# A nanobody interface with FK506-binding protein

The target was FK506-binding protein.

Target sequence: MGGLIIEDLQEGFGKEAVKGKEITVHYTGWLENGTKFDSSLDRRQPLTITLGVGQVIKGWDEGFGGMKEGGKRKLTIPSEMGYGAHGAGGVIPPHATLIFEVELLKVYE

Starting nanobody, numbered sequentially along the chain: QVQLQESGGGLVQPGGSLRLSCAASGSTSNINSMGWYRQPPGKQREWVATILYGGATKYADSVKGRFAISRDNAKNTVYLQMNDLKPEDTAVYYCNAFTILGDSWGQGTQVTVSS

In silico complex, binder last:
């Protein structure tokens, strides 16, 4: 059964990430075989997105909900909530399950 | 938004060489990988080569040993050096940039390999 798996790695204490808010995060993503395909930490460039509006893959829109600033999560994202049957960018194969470690740095009003 | 602009296509004889360039502009700080795809006449778009932020490269089997991808991160530009060109390399070549937000694509540049 392939569904979104959310594992809290570290509890946050600040503002809560809810649908419609802008958030700034760091992330690292791997394929199931352990191959790292992306990391904002490697670029030293956090990512700012609006949560819950389809700006990012569905597994992120659902996986960040309820996180608080300073929190860290591991997200295991089935391909249906990721990049699907087509994959992406020559780095995500078709039907790929994705594993992310994410850190919520800031929630904006 | 990442905007991509390809250049360097043209007509070349078999055995010849071309160098494609693709400059990225806009929100480029989140680009993880850049790459090249091509669409031969009457066929579907196919992957050619990818280069990651850290410099690792990957190639389709059909171009390995003949094509070389490189990038200049300071200029946000990716290059494709195409050597020993063959008629089957004739295609529209598209630049691609991948971010976690999704792919961006250029408009394409025509490469024609013909006597």
């Amino acid at each position: 059964m392939g569904g979104l798996i959310i594992e809290d790695l570290q509890e946050g204490f600040g503002k809560e990430a809810v649908k419609g808010k802008e958030i700034t995060v760091h992330y690292t993503g791997w394929l199931e075989n352990g191959t790292k395909f992306d990391s904002s930490l490697d670029r030293r460039q956090p990512l700012t997105i609006t949560l819950g509006v389809g700006q990012v893959i569905k597994g992120w829109d659902e996986g960040f909900g309820g996180m608080k600033e300073g929190g860290k999560r591991k997200l295991t994202i089935p391909s249906e909530m990721g990049y699907g049957a087509h994959g992406a960018g020559g780095v995500i194969p078709p039907h790929a399950t994705l594993i992310f470690e994410v850190e919520l740095l800031k929630v904006y009003e | 938004q990442v905007q991509l602009q390809e250049s360097g296509g043209g007509l070349v004889q078999p055995g010849g060489s071309l160098r494609l360039s693709c400059a990225a502009s806009g929100s480029t700080s989140n680009i993880n990988s850049m790459g090249w795809y091509r669409q031969p006449p009457g066929k579907q778009r196919e992957w050619v080569a990818t280069i990651l932020y850290g410099g690792a490269t990957k190639y389709a089997d059909s171009v390995k040993g003949r094509f070389a991808i490189s990038r200049d991160n300071a200029k946000n530009t990716v290059y494709l050096q195409m050597n020993d060109l063959k008629p089957e390399d004739t295609a529209v070549y598209y630049c691609n940039a991948f971010t976690i937000l999704g792919d961006s694509w250029g408009q394409g540049t025509q490469v024609t390999v013909s006597s």

All structures and binding effects described here were computed rather than measured.

## The CDR loops and the rim of the site

The first mutant replaced S with Q at position 33, in CDR1. Its predicted affinity was lower than that of the starting design. S33 had hydrogen-bonded to the backbone of target G89, whereas the longer glutamine reached the backbone of target F37 and lay against target V91. In this setting, the new contacts apparently did not repay the loss.

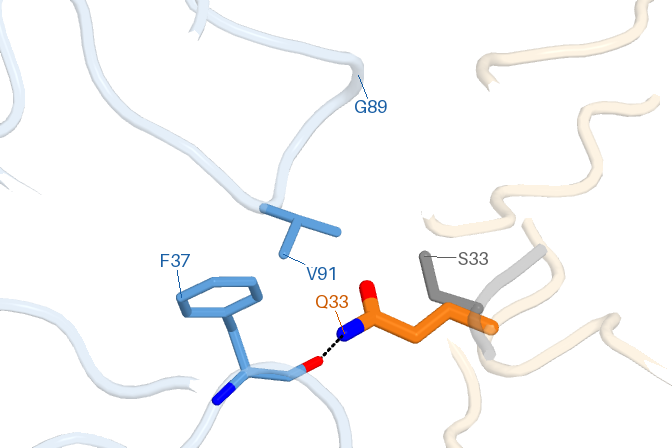
S to Q at position 33 near F37, G89 and V91, with the old side chain gray, the new one orange and target residues blue. The close-ups each come from a single predicted structure, whose polar contacts are dashed; the description keeps to bonds found in a majority of the models.

The next mutant combined Y to F at position 53, in CDR2, with L to F at position 101, in CDR3. Its modeled binding was judged about equivalent, so the starting design was kept. F53 rested on target R43 as the tyrosine had. F101 settled against target L47, I49, Q55 and V56, which leucine had only grazed, but the bond from binder S33 to target G89 disappeared.

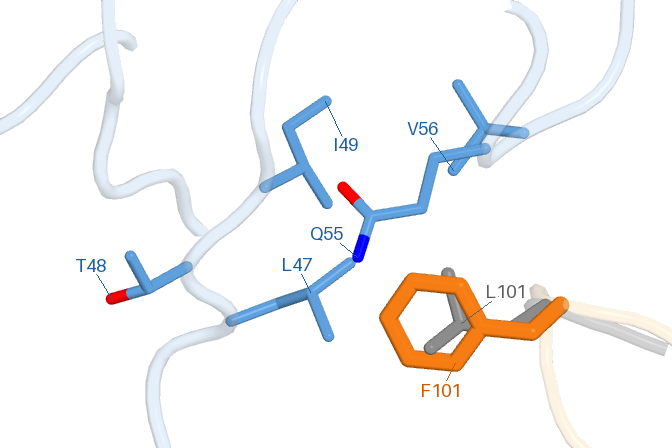
L to F at position 101, with target L47, T48, I49, Q55 and V56.

Y to Q at position 53 was a probable impairment of binding. Glutamine still met target R43, though an aromatic ring may suit arginine's flat, charged end better. Elsewhere, binder N32 gained a hydrogen bond to target D38, while binder S29 left target Q45 and binder D103 lost its bond to target G89.

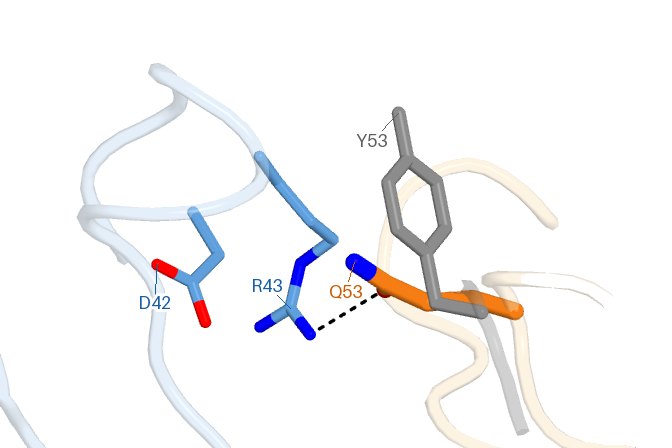
Y to Q at position 53, with target D42 and R43.

The predicted outcome of I to W at position 31, with T to S at position 50, was a large loss of binding. Tryptophan, like isoleucine, only brushed target R43. Serine turned a marginal contact into a hydrogen bond to the backbone of target G89. Despite some added packing, however, binder S33 and D103 lost their bonds to that glycine, and binder I100 lost its bond to target Y83, which may explain the decline.

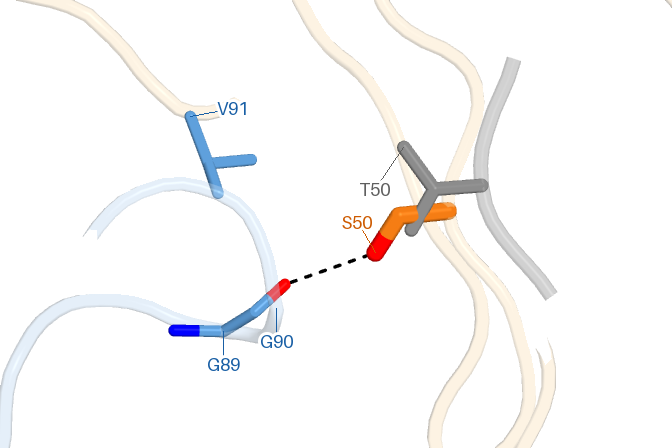
T to S at position 50, with target G89, G90 and V91.

## CDR3 and the aromatic pocket

The modeled complex suggested that I to F at position 100 greatly loosened binding. Isoleucine had sat against target Y27, W60 and F100, with its backbone hydrogen-bonded to target Y83. The mutant adopted a different pose, in which the new ring lay on target K58. The pocket probably could not accept that ring in the original orientation.

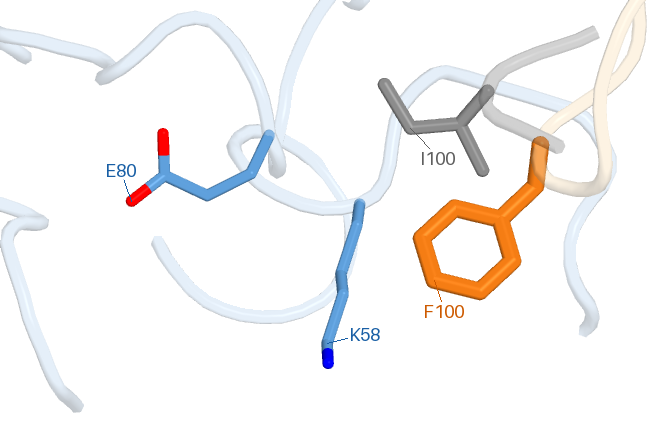
I to F at position 100, with target K58 and E80 and the old binder laid onto the new pose.

Changing I to E at position 100 sharply lowered predicted affinity. The pose shifted again, and glutamate found no stable partner. Burying a charge among aromatic side chains means stripping away its water with little in return, a likely reason for leaving the pocket.

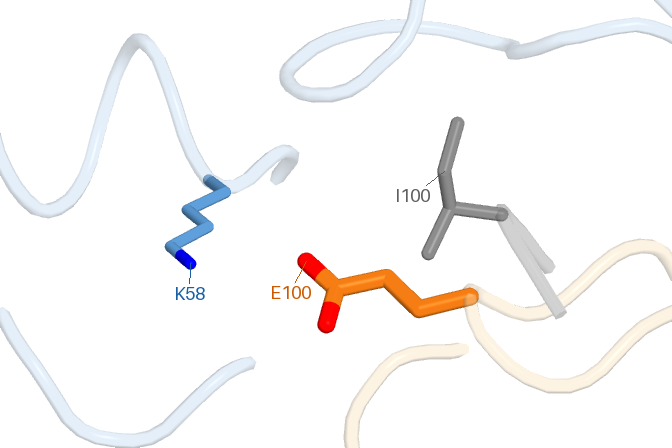
I to E at position 100, with target K58 and the old binder laid onto the new pose.

With T to I at position 50 and L to D at position 101, computed affinity seemed far below that of the best design so far, still the starting sequence. No reliable pose emerged. T50 had skirted target G89 to V91, and L101 the largely hydrophobic patch around target L47. Aspartate would suit that patch poorly, but the two effects could not be separated.

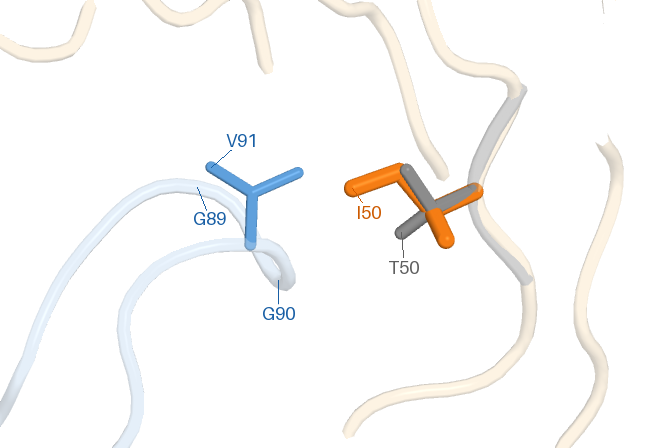
T to I at position 50, with target G89, G90 and V91 and the mutant laid onto the earlier pose.

## Around target R43 and G89

A mutant carrying N to E at position 32 and L to M at position 101 was judged better in modeled binding, and became the best design so far. N32 had bonded to the backbone of target F37 and leaned on target D38. Glutamate gave up that bond and formed a salt bridge with target R43, while staying against the like-charged D38. M101 made firmer contact with target L47 than leucine had. Either replacement could have contributed.

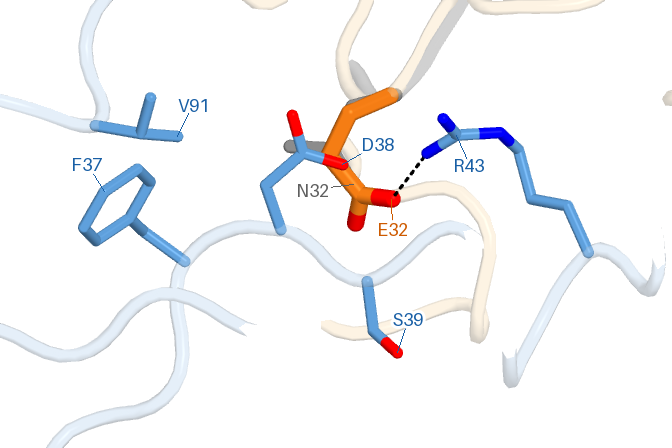
N to E at position 32, with target F37, D38, S39, R43 and V91.

I to L at position 31, together with D to L at position 103, probably impaired binding. Position 31 remained at the fringe of target R43. D103 had rested on target A88 and bonded to the backbone of target G89, but leucine, whose side chain cannot hydrogen-bond, made no lasting contact. Binder S33 also lost its bond to G89, so a weaker hold on this loop was a plausible cause.

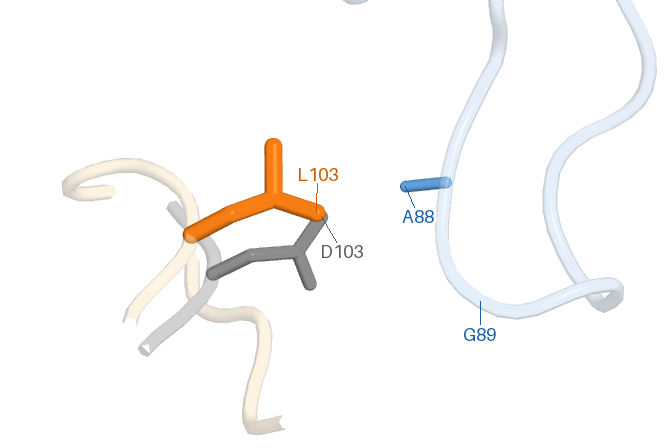
D to L at position 103, with target A88 and G89.

The computed outcome of E to N at position 32, with Y to F at position 53, was a loss of binding. Asparagine recovered the bond to the backbone of target F37 but gave up the salt bridge to target R43. Since F53 still lay on R43, the missing charge pair was the likelier cause, although it was not tested alone.

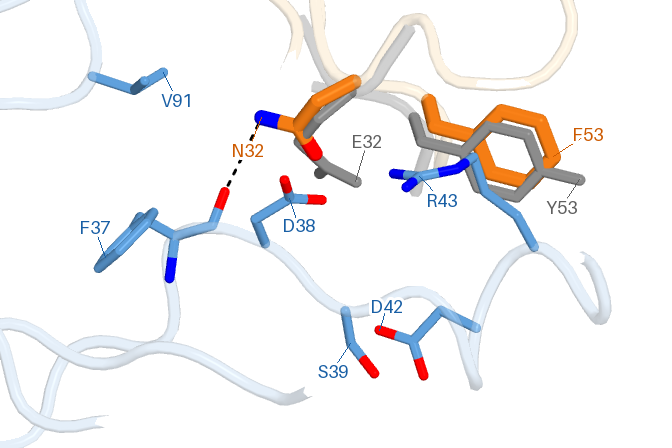
E to N at position 32 and Y to F at position 53, with target F37, D38, D42 and R43.

S to Q at position 33 was then tried in the design carrying E32 and M101. The model suggested that it tightened binding, and it was carried forward. In place of serine's bond to target G89, glutamine linked the backbones of target F37, G90 and V91. The binder's framework Y37 switched its bond from target G90 to G89, and binder K58 released G90.

The same replacement had been unfavorable in the starting design. Perhaps exchanging N32, which also bonded to target F37, left glutamine freer to bridge the two stretches of backbone.

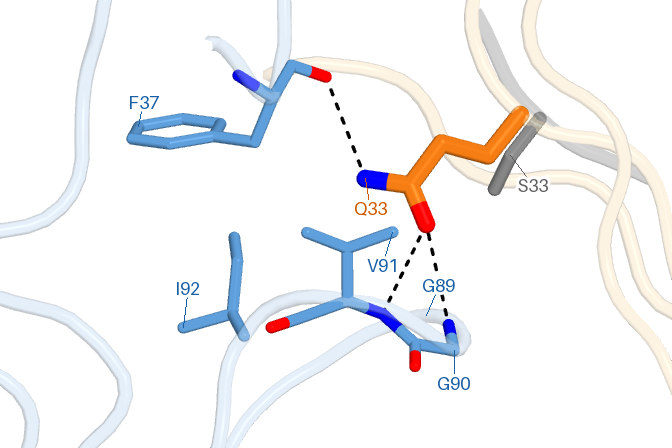
S to Q at position 33, with target F37, G89, G90, V91 and I92.

## The flanks of the pocket

Replacing K with L at position 58 and M with F at position 101 left predicted affinity about unchanged, and neither was kept. Position 58 traded a faint contact with target G90 for one with target V91. F101 covered target L47, I49, Q55 and V56, which methionine now only skimmed. Once again, fuller coverage of this patch came with no evident net benefit.

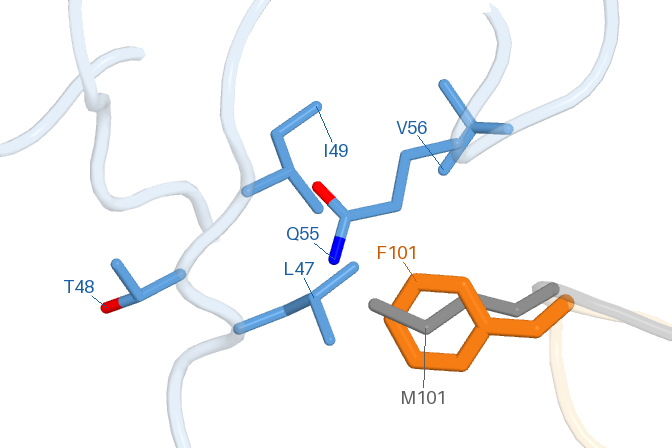
M to F at position 101, with target L47, T48, I49, Q55 and V56.

With Y to E at position 53 and F to K at position 98, predicted affinity appeared far lower than that of the best design so far. The complex could not be placed with confidence. Y53 had covered target D42 and R43, while F98 had nestled among target F37, D38, Y83, A88, G89 and I92. Charged side chains were probably poor substitutes for these broad rings, though either replacement might have dominated.

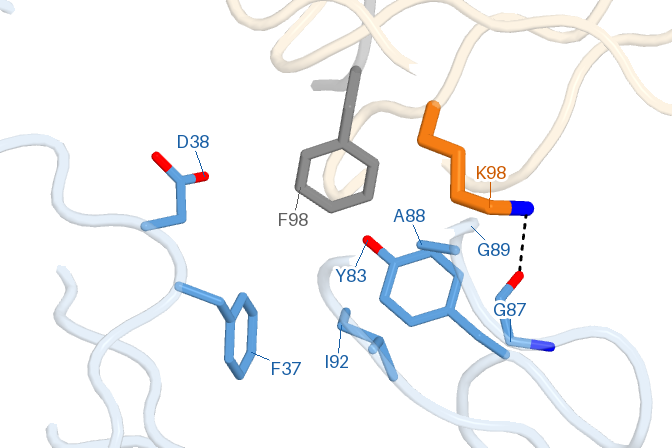
F to K at position 98, with target F37, D38, Y83, A88, G89 and I92.

L to F at position 52, in CDR2, was judged worse in modeled binding. Leucine had lightly touched target K36, F37 and V91. The ring pressed against F37 and V91, but binder Q33 lost both its packing and its hydrogen bond with V91. The added bulk seemed to compete with the glutamine.

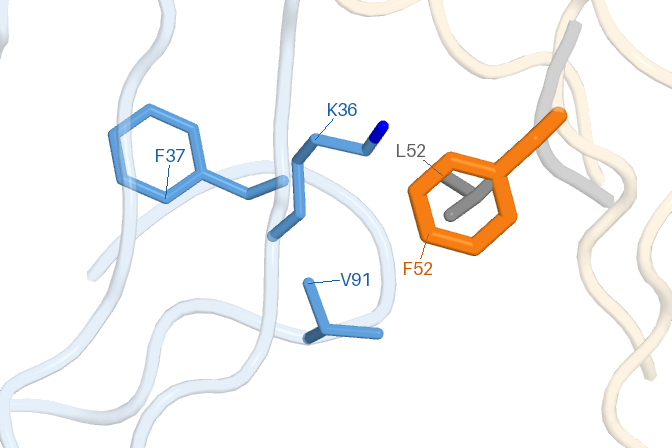
L to F at position 52, with target K36, F37 and V91.

Y to K at position 53, paired with I to L at position 100, was predicted to be a severe impairment. No dependable pose was found. Lysine would bring positive charge toward target R43 where a ring had been, and leucine branches differently from the isoleucine that fitted target Y27, W60 and F100. Both explanations remained conjectures.

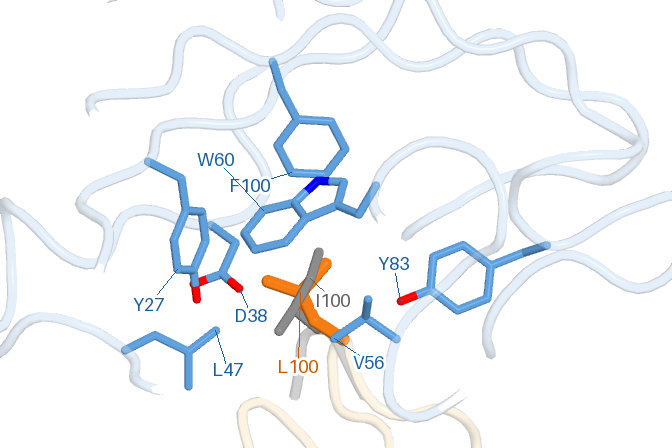
I to L at position 100, with target Y27, L47, V56, W60, Y83 and F100.

## Around target F37 and Y83

The expected outcome of T to Y at position 99, with D to Q at position 103, was a large loss of binding. T99 had lightly contacted target D38 and Y83, and D103 had held target A88 and G89. Neither new side chain engaged the target consistently. Binder Q33 also lost its bond to target V91, and binder F98 drew away from target D38, suggesting a disturbance beyond the replaced positions.

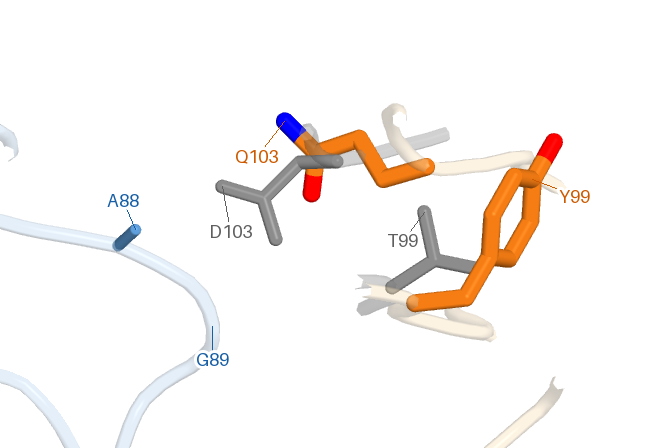
D to Q at position 103 and T to Y at position 99, with target A88 and G89.

The modeled complex indicated that I to L at position 31, with L to R at position 52, loosened binding greatly. Position 31 lost its slight contact with target R43, and binder S29 left target Q45. Arginine bonded to the backbone of target F37, while binder Q33 lost its bonds to target F37 and G90. As with phenylalanine, a larger residue at 52 appeared to interfere with the glutamine.

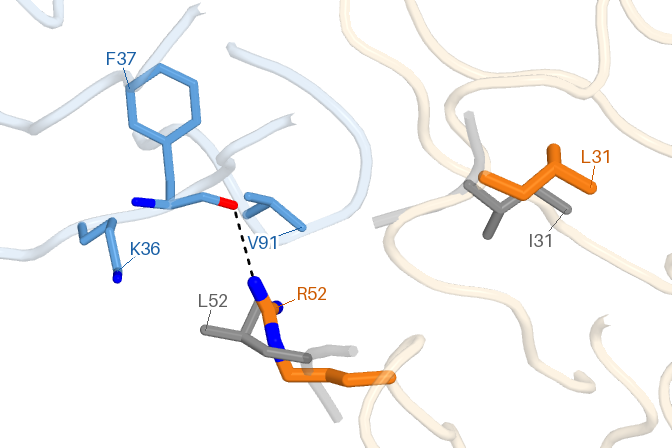
L to R at position 52 and I to L at position 31, with target K36, F37 and V91.

Changing G to L at position 54 and F to Y at position 98 raised predicted affinity, giving a new best design so far. Glycine had made no persistent contact, whereas leucine lay against target D42. Tyrosine preserved the ring's packing and added a hydrogen bond to target Y83. Binder I100 also reached target L47, though binder E32 came near the like-charged target D42. Both replacements added contacts, and their shares of the gain were unknown.

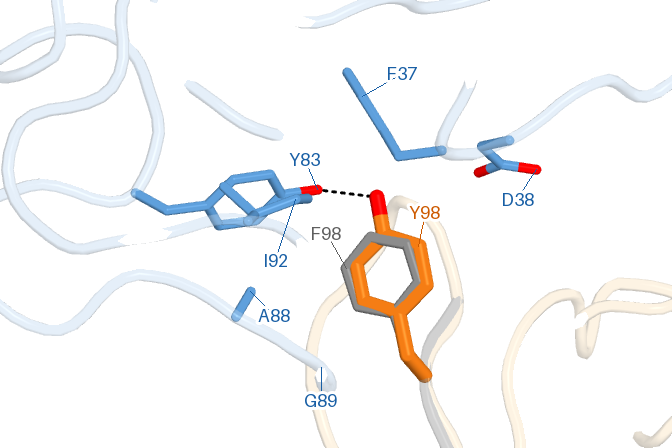
F to Y at position 98, with target F37, D38, Y83, A88, G89 and I92.

With Q to S at position 33, computed affinity seemed lower than that of the best design so far, and glutamine was retained. Serine bonded to target G89 instead of spanning target F37, G90 and V91, and binder Y37 and K58 returned to target G90. This lone reversion supported a contribution from Q33 in the altered interface.

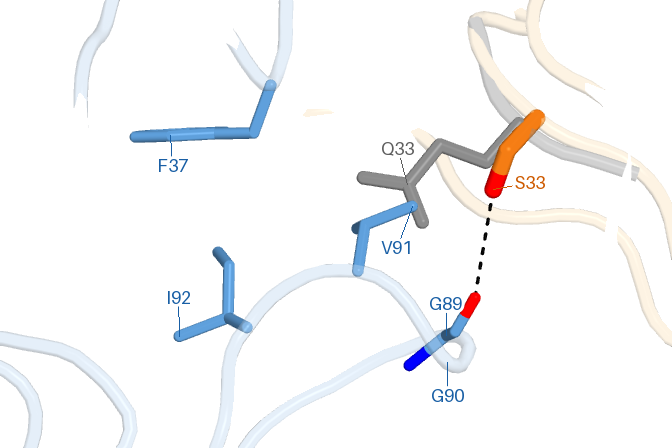
Q to S at position 33, with target F37, G89, G90, V91 and I92.

## The interface as a whole

The best design overall carried E32, Q33, L54, Y98 and M101. It was predicted to bind far better than the starting nanobody, with a confidently modeled interface.

Final sequence: QVQLQESGGGLVQPGGSLRLSCAASGSTSNIEQMGWYRQPPGKQREWVATILYLGATKYADSVKGRFAISRDNAKNTVYLQMNDLKPEDTAVYYCNAYTIMGDSWGQGTQVTVSS

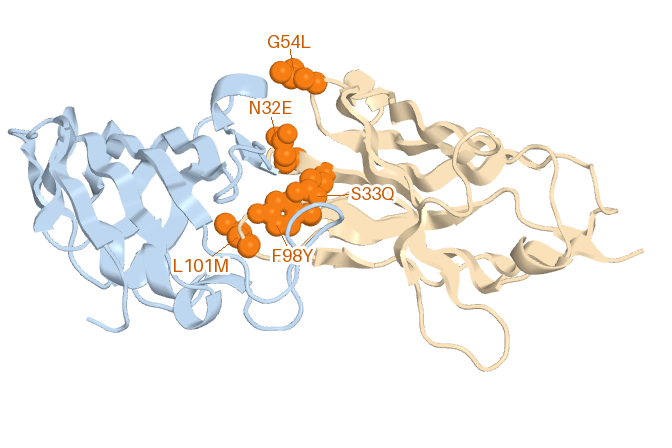
The final complex, with the target pale blue, the binder pale orange and side chains that differ from the start as orange spheres.

The predictions favored isoleucine at binder position 100, seated among target Y27, W60 and F100, and an aromatic ring at 98, where tyrosine could also bond to target Y83. Around target D42 and R43, they favored glutamate at 32 for the salt bridge and a ring at 53, with leucine at 54 in the best combination. The target's exposed backbone called for polar partners: aspartate at 103 for G89, and glutamine at 33 for F37, G90 and V91, the latter favored only in designs carrying E32 and M101.

Binder position 101 tolerated several hydrophobic side chains, with no clear reward for a ring. The predictions argued against a ring or an acidic side chain at 100 and against bulk at 52. Less directly, since those replacements came in pairs, they argued against charge at 53, 98 or 101 and against giving up D103. New contacts tended not to pay when they displaced the binder's hydrogen bonds to the target's backbone.